# Shaping a minibinder for the MreC beta-barrel

The target is a protein from Candidatus Adlerbacteria that contains the beta-barrel core domain of the rod shape-determining protein MreC. The binding site combines loops rich in proline, glycine and aromatic residues with strands bearing charged side chains and histidines.

Target sequence: MLAAVLMRPPAIPYDTLLIDAGVKDGIAEGDLVYAGGSLLIGKISAAGGRDARVMLFSAPEGSLELTLIPSASPASGIPVSVTGEGGGSFTAEVPAGSMAAAGDYLKLPGIDDSVVARVARVERHEDGTARLHAHLPINPFELRYVEVWK

Starting binder, 69 residues: MIRPFSKEELKELAKYGYNLEPLWFYDEDGKDLIKFYFDPETNEYFYARFGEEKKISKEEFEKLKEKLQ

Computed backbone of the complex, before any changes:
């Protein structure tokens, strides 16, 4: 369902949005929130009667399990555990020999077109492992509407 | 206008477990959140905003750090 963004940072905590749909509109905590058709930005973290709070996945919380899609070999997705660093940023560790590169997408497993983040930098260590630095590919604070999925 | 986070904004970040090592700025015109940080593993300086990350010079980072004082 489509919902309008009522409040955004800095008027509310960073990595959150307030939207004009709540439990009376069928919104529930944990419902996934999308922007731009296929960009998965976060989930409903608290639902009021006619409004709800969205927490972006970039918020500094526990890990999110995603799949790294290497542009050089898209069929060879790599499972990664990403950590939100706040402000639209994520980090992840990948094993030695991973084909990760800047520009690669991080997607929610098993869901077509559910992009969460795009890799901006690969910090490769001497042992061949690497840290990915990734970000939301759009600015969610400019959004007028979001889409809540059941 | 790009401004540094206020003391109150930094207290709010700390309350929610954010890392305060980056220099936190807000672009009021673009409604964009900007971080400037040092990576001790590569000895390089960066900024990050929605959709991008870019290397910056140490001199640029130090100028931004002075604005927070």
């Amino acid at each position: 369902m489509l919902a309008a963004v009522l409040m955004r940072p800095p008027a509310i905590p960073y990595d959150t949005l307030l939207i004009d749909a709540g439990v009376k509109d069928g919104i529930a905590e944990g419902d996934l929130v999308y922007a731009g058709g296929s960009l998965l930005i976060g989930k409903i973290s608290a639902a009021g009667g006619r409004d709800a709070r969205v927490m972006l996945f970039s918020a500094p919380e526990g890990s999110l399990e995603l799949t790294l899609i290497p542009s050089a070999s898209p069929a060879s997705g790599i499972p990664v555990s990403v950590t939100g660093e706040g402000g639209g940023s994520f980090t992840a560790e990948v094993p030695a020999g991973s084909m990760a590169a800047a520009g690669d997408y991080l997607k929610l497993p098993g869901i077509d077109d559910s992009v969460v983040a795009r890799v901006a930098r690969v910090e490769r260590h001497e042992d061949g492992t690497a840290r990915l630095h990734a970000h939301l590919p759009i600015n969610p604070f400019e959004l007028r509407y979001v889409e809540v999925w059941k | 206008m790009i401004r540094p986070f206020s003391k109150e904004e930094l207290k709010e970040l700390a309350k929610y477990g954010y890392n305060l090592e980056p220099l936190w700025f807000y672009d009021e015109d673009g409604k964009d959140l900007i971080k400037f940080y040092f990576d001790p593993e590569t000895n390089e300086y960066f900024y990050a905003r929605f959709g991008e990350e870019k290397k910056i010079s140490k001199e640029e980072f130090e100028k931004l750090k002075e604005k927070l004082q």

All structures and binding effects described here are computed predictions, and none is measured. Each mutant is built on the baseline, the best design so far, and compared with it.

## Around target Tyr14

What happens with valine in place of binder Tyr18 and phenylalanine in place of Tyr26? Tyr18 hydrogen-bonds to target Asp15 and the Tyr14 backbone, while Tyr26 bonds to the target's Pro9 backbone and rests against its Pro10 and Tyr14.

Predicted binding is much weaker, and the mutant has no reliable placement on the target. Both mutations remove bonding hydroxyls, and valine also gives up a ring, but their effects cannot be separated here.

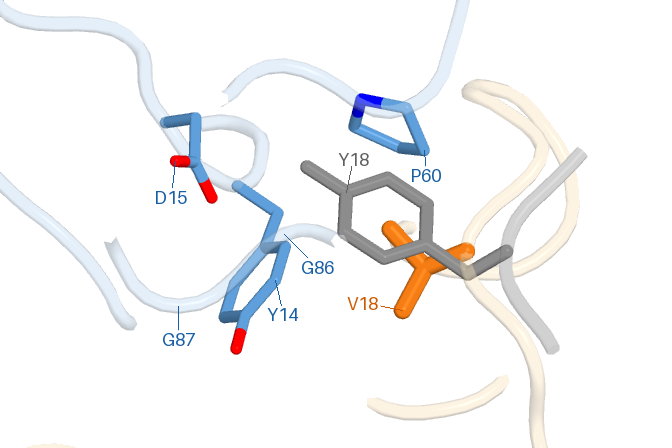
Valine in place of binder Tyr18 near target Tyr14, Asp15 and Pro60, with the old side chain gray, the new one orange and target residues blue. These views use one predicted model apiece and draw its polar contacts as dashes; the discussion ignores those that don't recur across predictions.

How does the binder fare with histidine in place of Leu13 and methionine in place of Phe46? The leucine lies against target Tyr14, the phenylalanine against target Arg121.

The result is a large predicted loss, with no dependable model of the complex. Polar histidine may cover the target's tyrosine poorly, or flexible methionine may be no substitute for a flat ring.

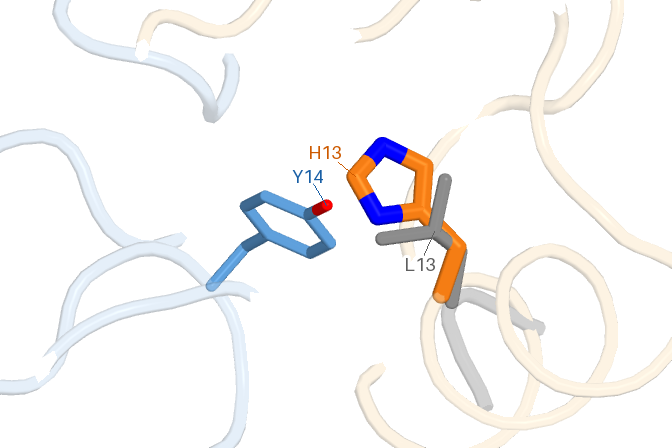
Histidine in place of binder Leu13 beside target Tyr14, with the mutant overlaid on the baseline's pose.

What about valine in place of both Phe5 and Lys55? Binder Phe5 leans on target Tyr14, whereas Lys55 has no lasting partner on the target.

This mutant is predicted to bind more weakly, and its position is uncertain. With no new contacts to examine, the loss cannot be assigned to either valine.

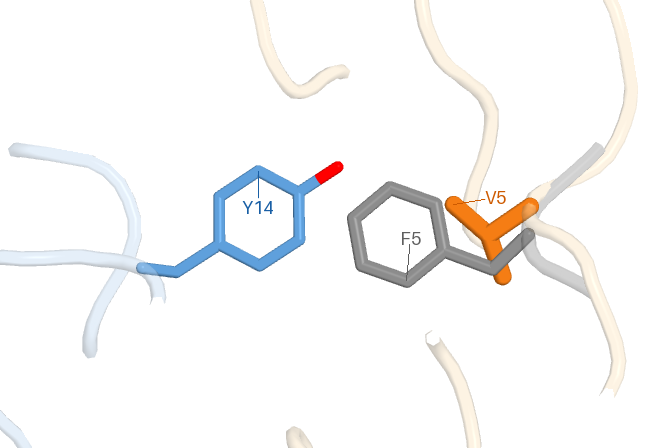
Valine in place of binder Phe5, shown with target Tyr14.

## The target's strands and neighboring loops

What follows from isoleucine in place of binder Arg3 and tyrosine in place of Arg49? These arginines only graze target Pro10 and His135, respectively.

Predicted binding is weaker, and no clear binding arrangement emerges. Such faint original contacts do not explain the loss.

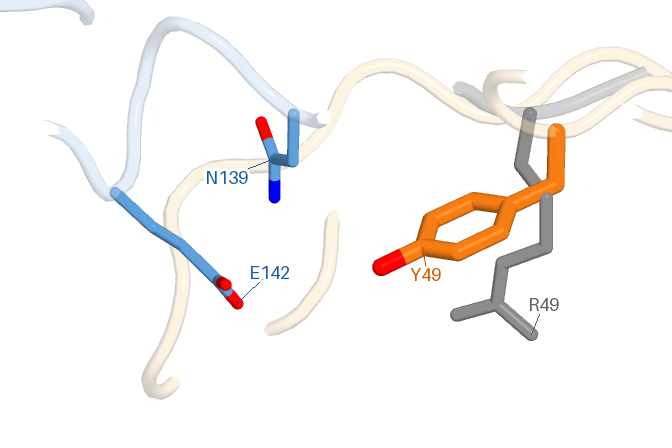
Tyrosine in place of binder Arg49, shown with target Asn139 and Glu142.

What is the effect of asparagine in place of binder Glu41 and leucine in place of Ala48? Glu41 forms a salt bridge with target Arg131 and a hydrogen bond with target His125, though it sits near the target's like-charged Glu123. Ala48 brushes target Ser89 and His135.

The mutant is predicted to bind worse and cannot be placed with certainty. Losing the salt bridge may outweigh any relief from repulsion, or leucine may be too bulky for alanine's space.

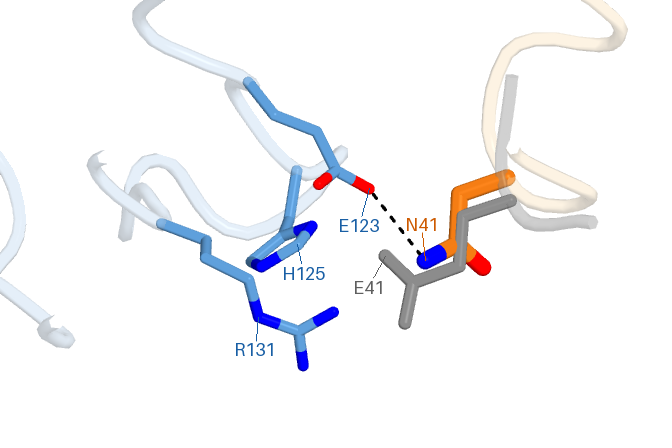
Asparagine in place of binder Glu41 near target Glu123, His125 and Arg131.

What comes of threonine in place of binder Trp24 and tyrosine in place of Phe50? Trp24 skims target residues 85 to 87. Phe50 nestles among target Gly87, Gly88, Leu136, Ile138, Asn139, Pro140 and Phe141.

There is a large predicted loss, and the complex is poorly defined. The mostly nonpolar pocket may offer an added hydroxyl no partner, although removing the big tryptophan could also unsettle the binder's sheet.

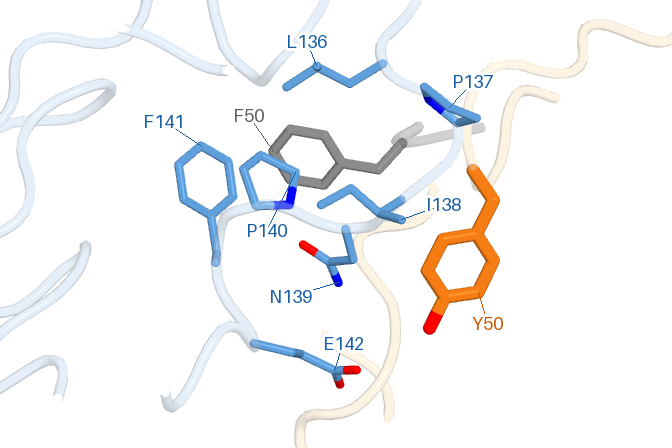
Tyrosine in place of binder Phe50 beside the target stretch from Leu136 to Glu142.

## The loops bearing target Pro9 and Asn139

How does phenylalanine in place of binder Tyr26 do alongside asparagine in place of Lys31? Tyr26 hydrogen-bonds to the target's Pro9 backbone and covers its Pro10 and Tyr14. The backbone of Lys31 bonds to target Asn139.

The mutant is predicted to bind more tightly and becomes the baseline. Phe26 keeps the ring contacts, Asn31 bonds to the target's Pro9 backbone instead of Asn139, and binder Trp24 settles against target Gly86. Asparagine plausibly takes over the lost hydroxyl's job. Since Phe26 is acceptable here, suspicion for the first mutant's loss shifts toward Val18.

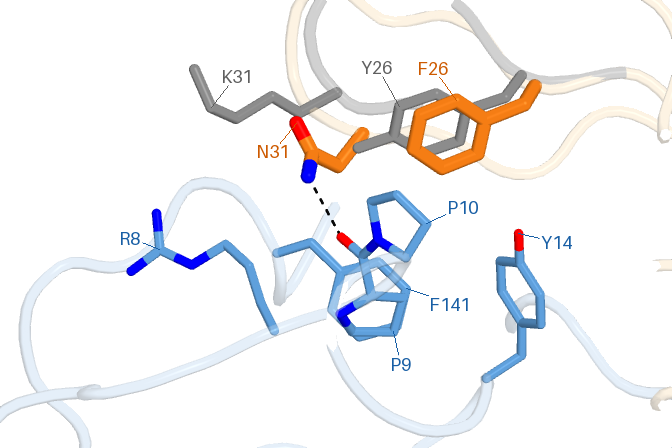
Phenylalanine in place of binder Tyr26 and asparagine in place of Lys31, near target Arg8, Pro9, Pro10 and Tyr14.

What if the binder has leucine in place of Phe5 and lysine in place of Glu9? Both original residues meet target Tyr14, the first through packing and the second through a hydrogen bond.

Predicted binding is weaker. Leu5 hardly reaches the tyrosine, and Lys9 bonds to the target's Pro10 backbone instead. Binder Asn31 loses its bond to target Pro9, while binder Tyr18 and Trp24 lose packing with target Asp15 and Gly86, respectively. The new bond apparently fails to repay this wider loosening.

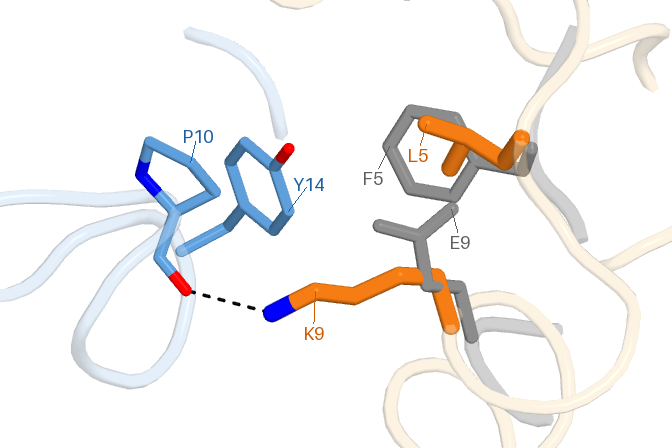
Leucine in place of binder Phe5 and lysine in place of Glu9, with target Pro10 and Tyr14.

What does valine in place of binder Phe5 do when paired with serine in place of Gly30? Phe5 rests on target Tyr14, and the glycine's backbone hydrogen-bonds to target Asn139.

The pair brings a predicted gain and is carried forward. Val5 has no steady contact with the target, but Ser30 keeps the backbone bond and reaches target Glu142. Binder Asp32, Arg49 and Phe50 gain contacts with target Asn139, His135 and Leu56, respectively, while binder Tyr18, Trp24 and Leu33 lose some packing. A closer fit around target Asn139 may be the reason, and the Phe5 ring appears dispensable in this setting.

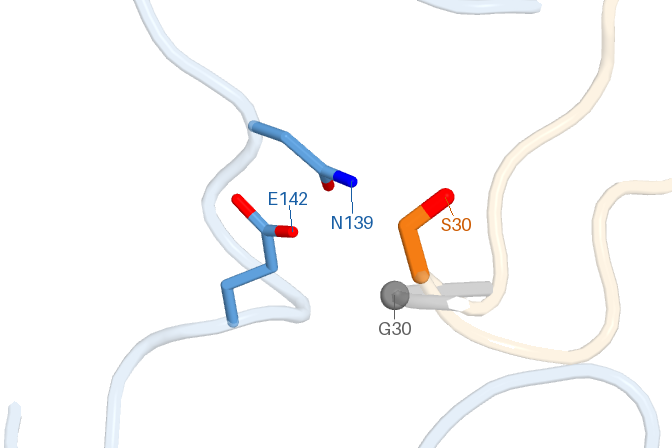
Serine in place of binder Gly30 beside target Asn139 and Glu142.

How does the binder respond to glutamate in place of Leu33 and serine in place of Glu52? Leu33 sits against target Tyr14 and Gly87, while Glu52 makes only glancing contact with target His135.

It is predicted to bind far worse, with no settled position on the target. A likely cause is the cost of burying a charge where leucine lay, though the serine may contribute.

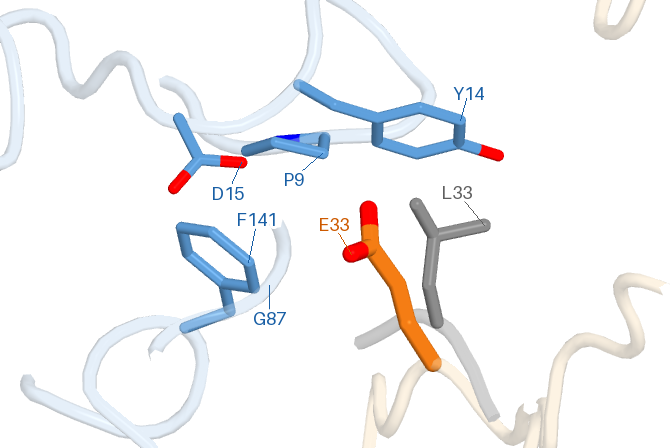
Glutamate in place of binder Leu33 among target Tyr14, Asp15, Gly87 and Phe141.

What happens with tyrosine in place of binder Leu13 and aspartate in place of Asn31? Leu13 touches target Tyr14, and Asn31 lies along target Arg8 while bonding to the target's Pro9 backbone.

Predicted binding is much weaker. Asp31 forms a salt bridge with target Arg8, but Tyr13 scarcely meets target Tyr14, and binder Glu9 loses its bond to that residue. Binder Ser30 and Asp32 also lose their packing on target Glu142 and Asn139. Aspartate lacks asparagine's hydrogen-bond donor and tyrosine may fit poorly, either of which could outweigh the new charge pair.

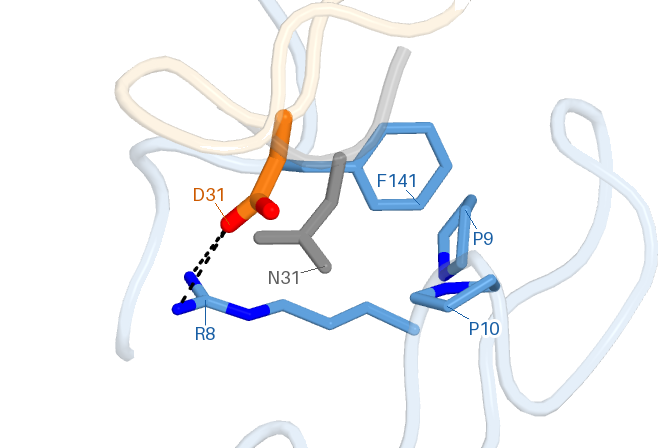
Aspartate in place of binder Asn31 near target Arg8, Pro9 and Pro10.

## Between target Asp15 and Pro60

What about valine in place of both Tyr18 and Leu33? Binder Tyr18 bonds to target Asp15 and the Tyr14 backbone, with its ring against target Pro60 and Gly86. Leu33 contacts target Tyr14 and Gly87.

The predicted loss is large, and no trustworthy complex emerges. Valine is shorter than either residue and has no side-chain hydrogen bonds to offer, so it probably leaves gaps and unpaired polar groups.

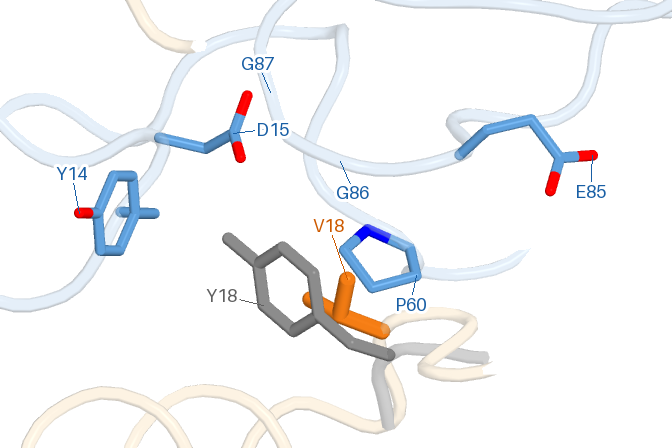
Valine in place of binder Tyr18, with target Tyr14, Asp15, Pro60 and Gly86.

And how does valine in place of Tyr18 fare with threonine in place of Gly17? Binder Tyr18 spans target Tyr14, Asp15, Pro60 and Gly86, while the glycine just brushes target Pro60 and Glu61.

This mutant is predicted to bind much more weakly, and its placement is unresolved. Every mutant carrying Val18 shows a large loss, which points to the tyrosine's importance, although that mutation is never made alone.

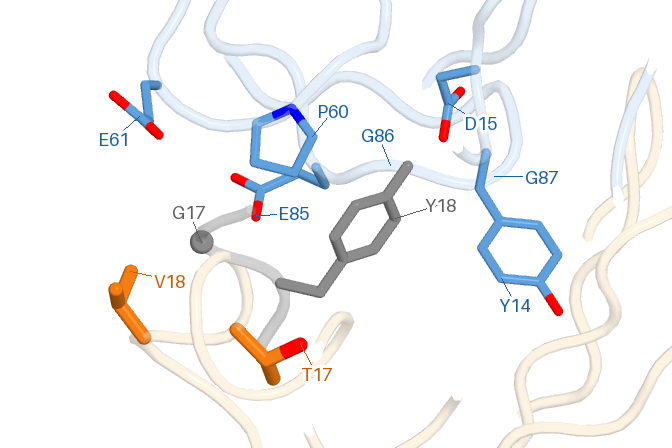
Threonine in place of binder Gly17 and valine in place of Tyr18, overlaid on the baseline's pose near target Asp15, Pro60 and Glu61.

## Across the site, from target Arg121 to Pro13

What results from arginine in place of both Glu9 and Glu53? Binder Glu9 touches and hydrogen-bonds to target Tyr14. Glu53 forms a salt bridge with target Arg121 and bonds to target His135.

Predicted binding is far weaker, leaving no reliable view of the new contacts. Reversing the charge at position 53 probably turns attraction to target Arg121 into repulsion, and replacing Glu9 may add to the cost.

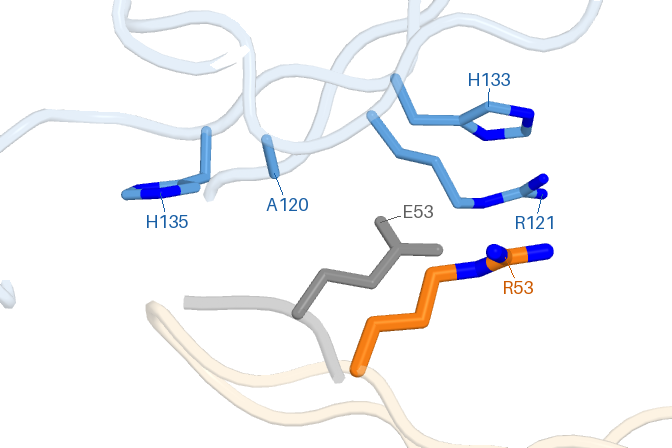
Arginine in place of binder Glu53 near target Arg121, His133 and His135.

What is the effect of tyrosine in place of binder Arg49 and proline in place of Glu53? The Arg49 backbone hydrogen-bonds to target His135, and Glu53 engages both that histidine and target Arg121.

A large predicted loss follows, with the binder's position in doubt. Proline removes the negative charge and may distort the strand. Tyr49 also appears in an earlier mutant with a predicted loss, so it may share the blame.

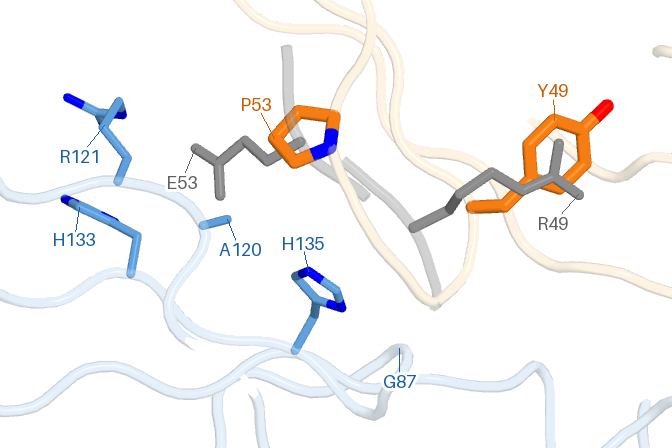
Tyrosine in place of binder Arg49 and proline in place of Glu53, with target Arg121, His133 and His135.

What comes of asparagine in place of binder Tyr16 and lysine in place of Pro22? The tyrosine lies on target Pro13, and the proline has no consistent contact with the target.

Predicted binding is stronger, and both mutations join the baseline. Asn16 only grazes target Pro60, but Lys22 forms a salt bridge with target Glu85. Binder Trp24 again meets target Gly86, and binder Lys35 bonds to the backbones of target Gly86 and Gly87, although Arg49 loses its bond to target His135. The new charge pair may draw this region together, but neither mutation is tested separately.

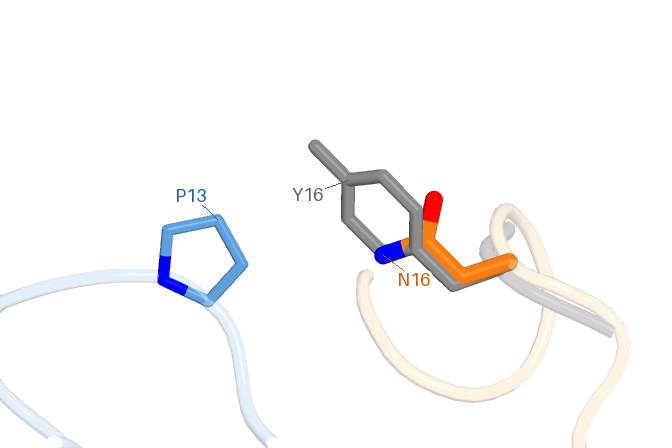
Asparagine in place of binder Tyr16, shown with target Pro13.

How does the binder do with proline in place of Gly17 and isoleucine in place of Phe46? Gly17 lightly touches target Pro60, and Phe46 lies against target Arg121.

It is predicted to bind much worse and finds no well-defined position. Proline may strain the loop leading to binder Tyr18, or isoleucine may lack the flat face that suits arginine.

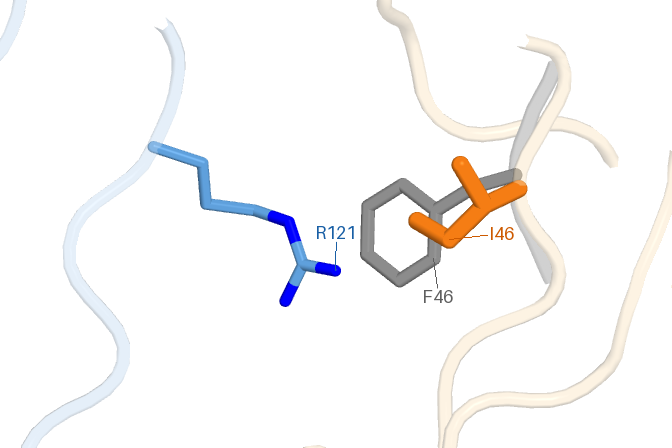
Isoleucine in place of binder Phe46 beside target Arg121, with the mutant superimposed on the baseline's pose.

## The interface as a whole

The best design carries Val5, Asn16, Lys22, Phe26, Ser30 and Asn31. It is predicted to bind far better than the starting binder, with a well-defined modelled interface.

Final sequence: MIRPVSKEELKELAKNGYNLEKLWFFDEDSNDLIKFYFDPETNEYFYARFGEEKKISKEEFEKLKEKLQ

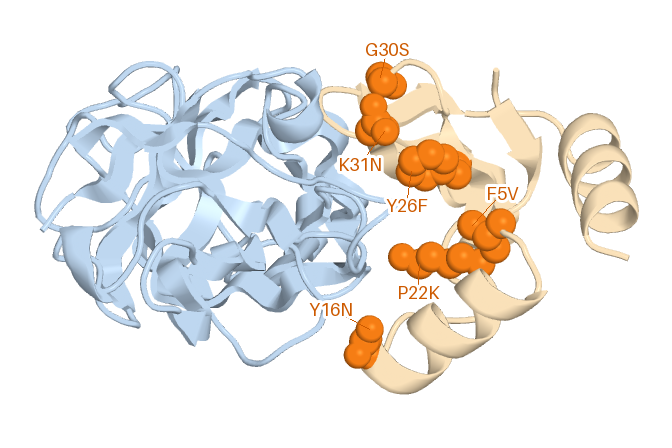
The final complex, with the target pale blue, the binder pale orange and side chains that differ from the start as orange spheres.

Because mutations come in pairs, lessons about single positions are inferences. On the target's loops, the predictions favor nonpolar cover: binder Leu13, Phe26 and Leu33 around target Tyr14, and Phe50 in the pocket by target Ile138 and Phe141. They also favor hydrogen bonds from binder Glu9 to target Tyr14 and from Tyr18 to target Asp15, with small, neutral polar residues at binder positions 30 and 31.

On the target's strands, they favor complementary charges: binder Lys22 facing target Glu85, Asp39 and Glu53 facing target Arg121, and Glu41 facing target Arg131. An aromatic ring at binder position 46 also appears to suit target Arg121.

The binder changes they disfavor include shrinking Tyr18, putting a charge at position 33, placing polar rings at 13 or 50, reversing the charge at 9 or 53, and replacing Gly17 or Glu53 with residues that constrain the backbone.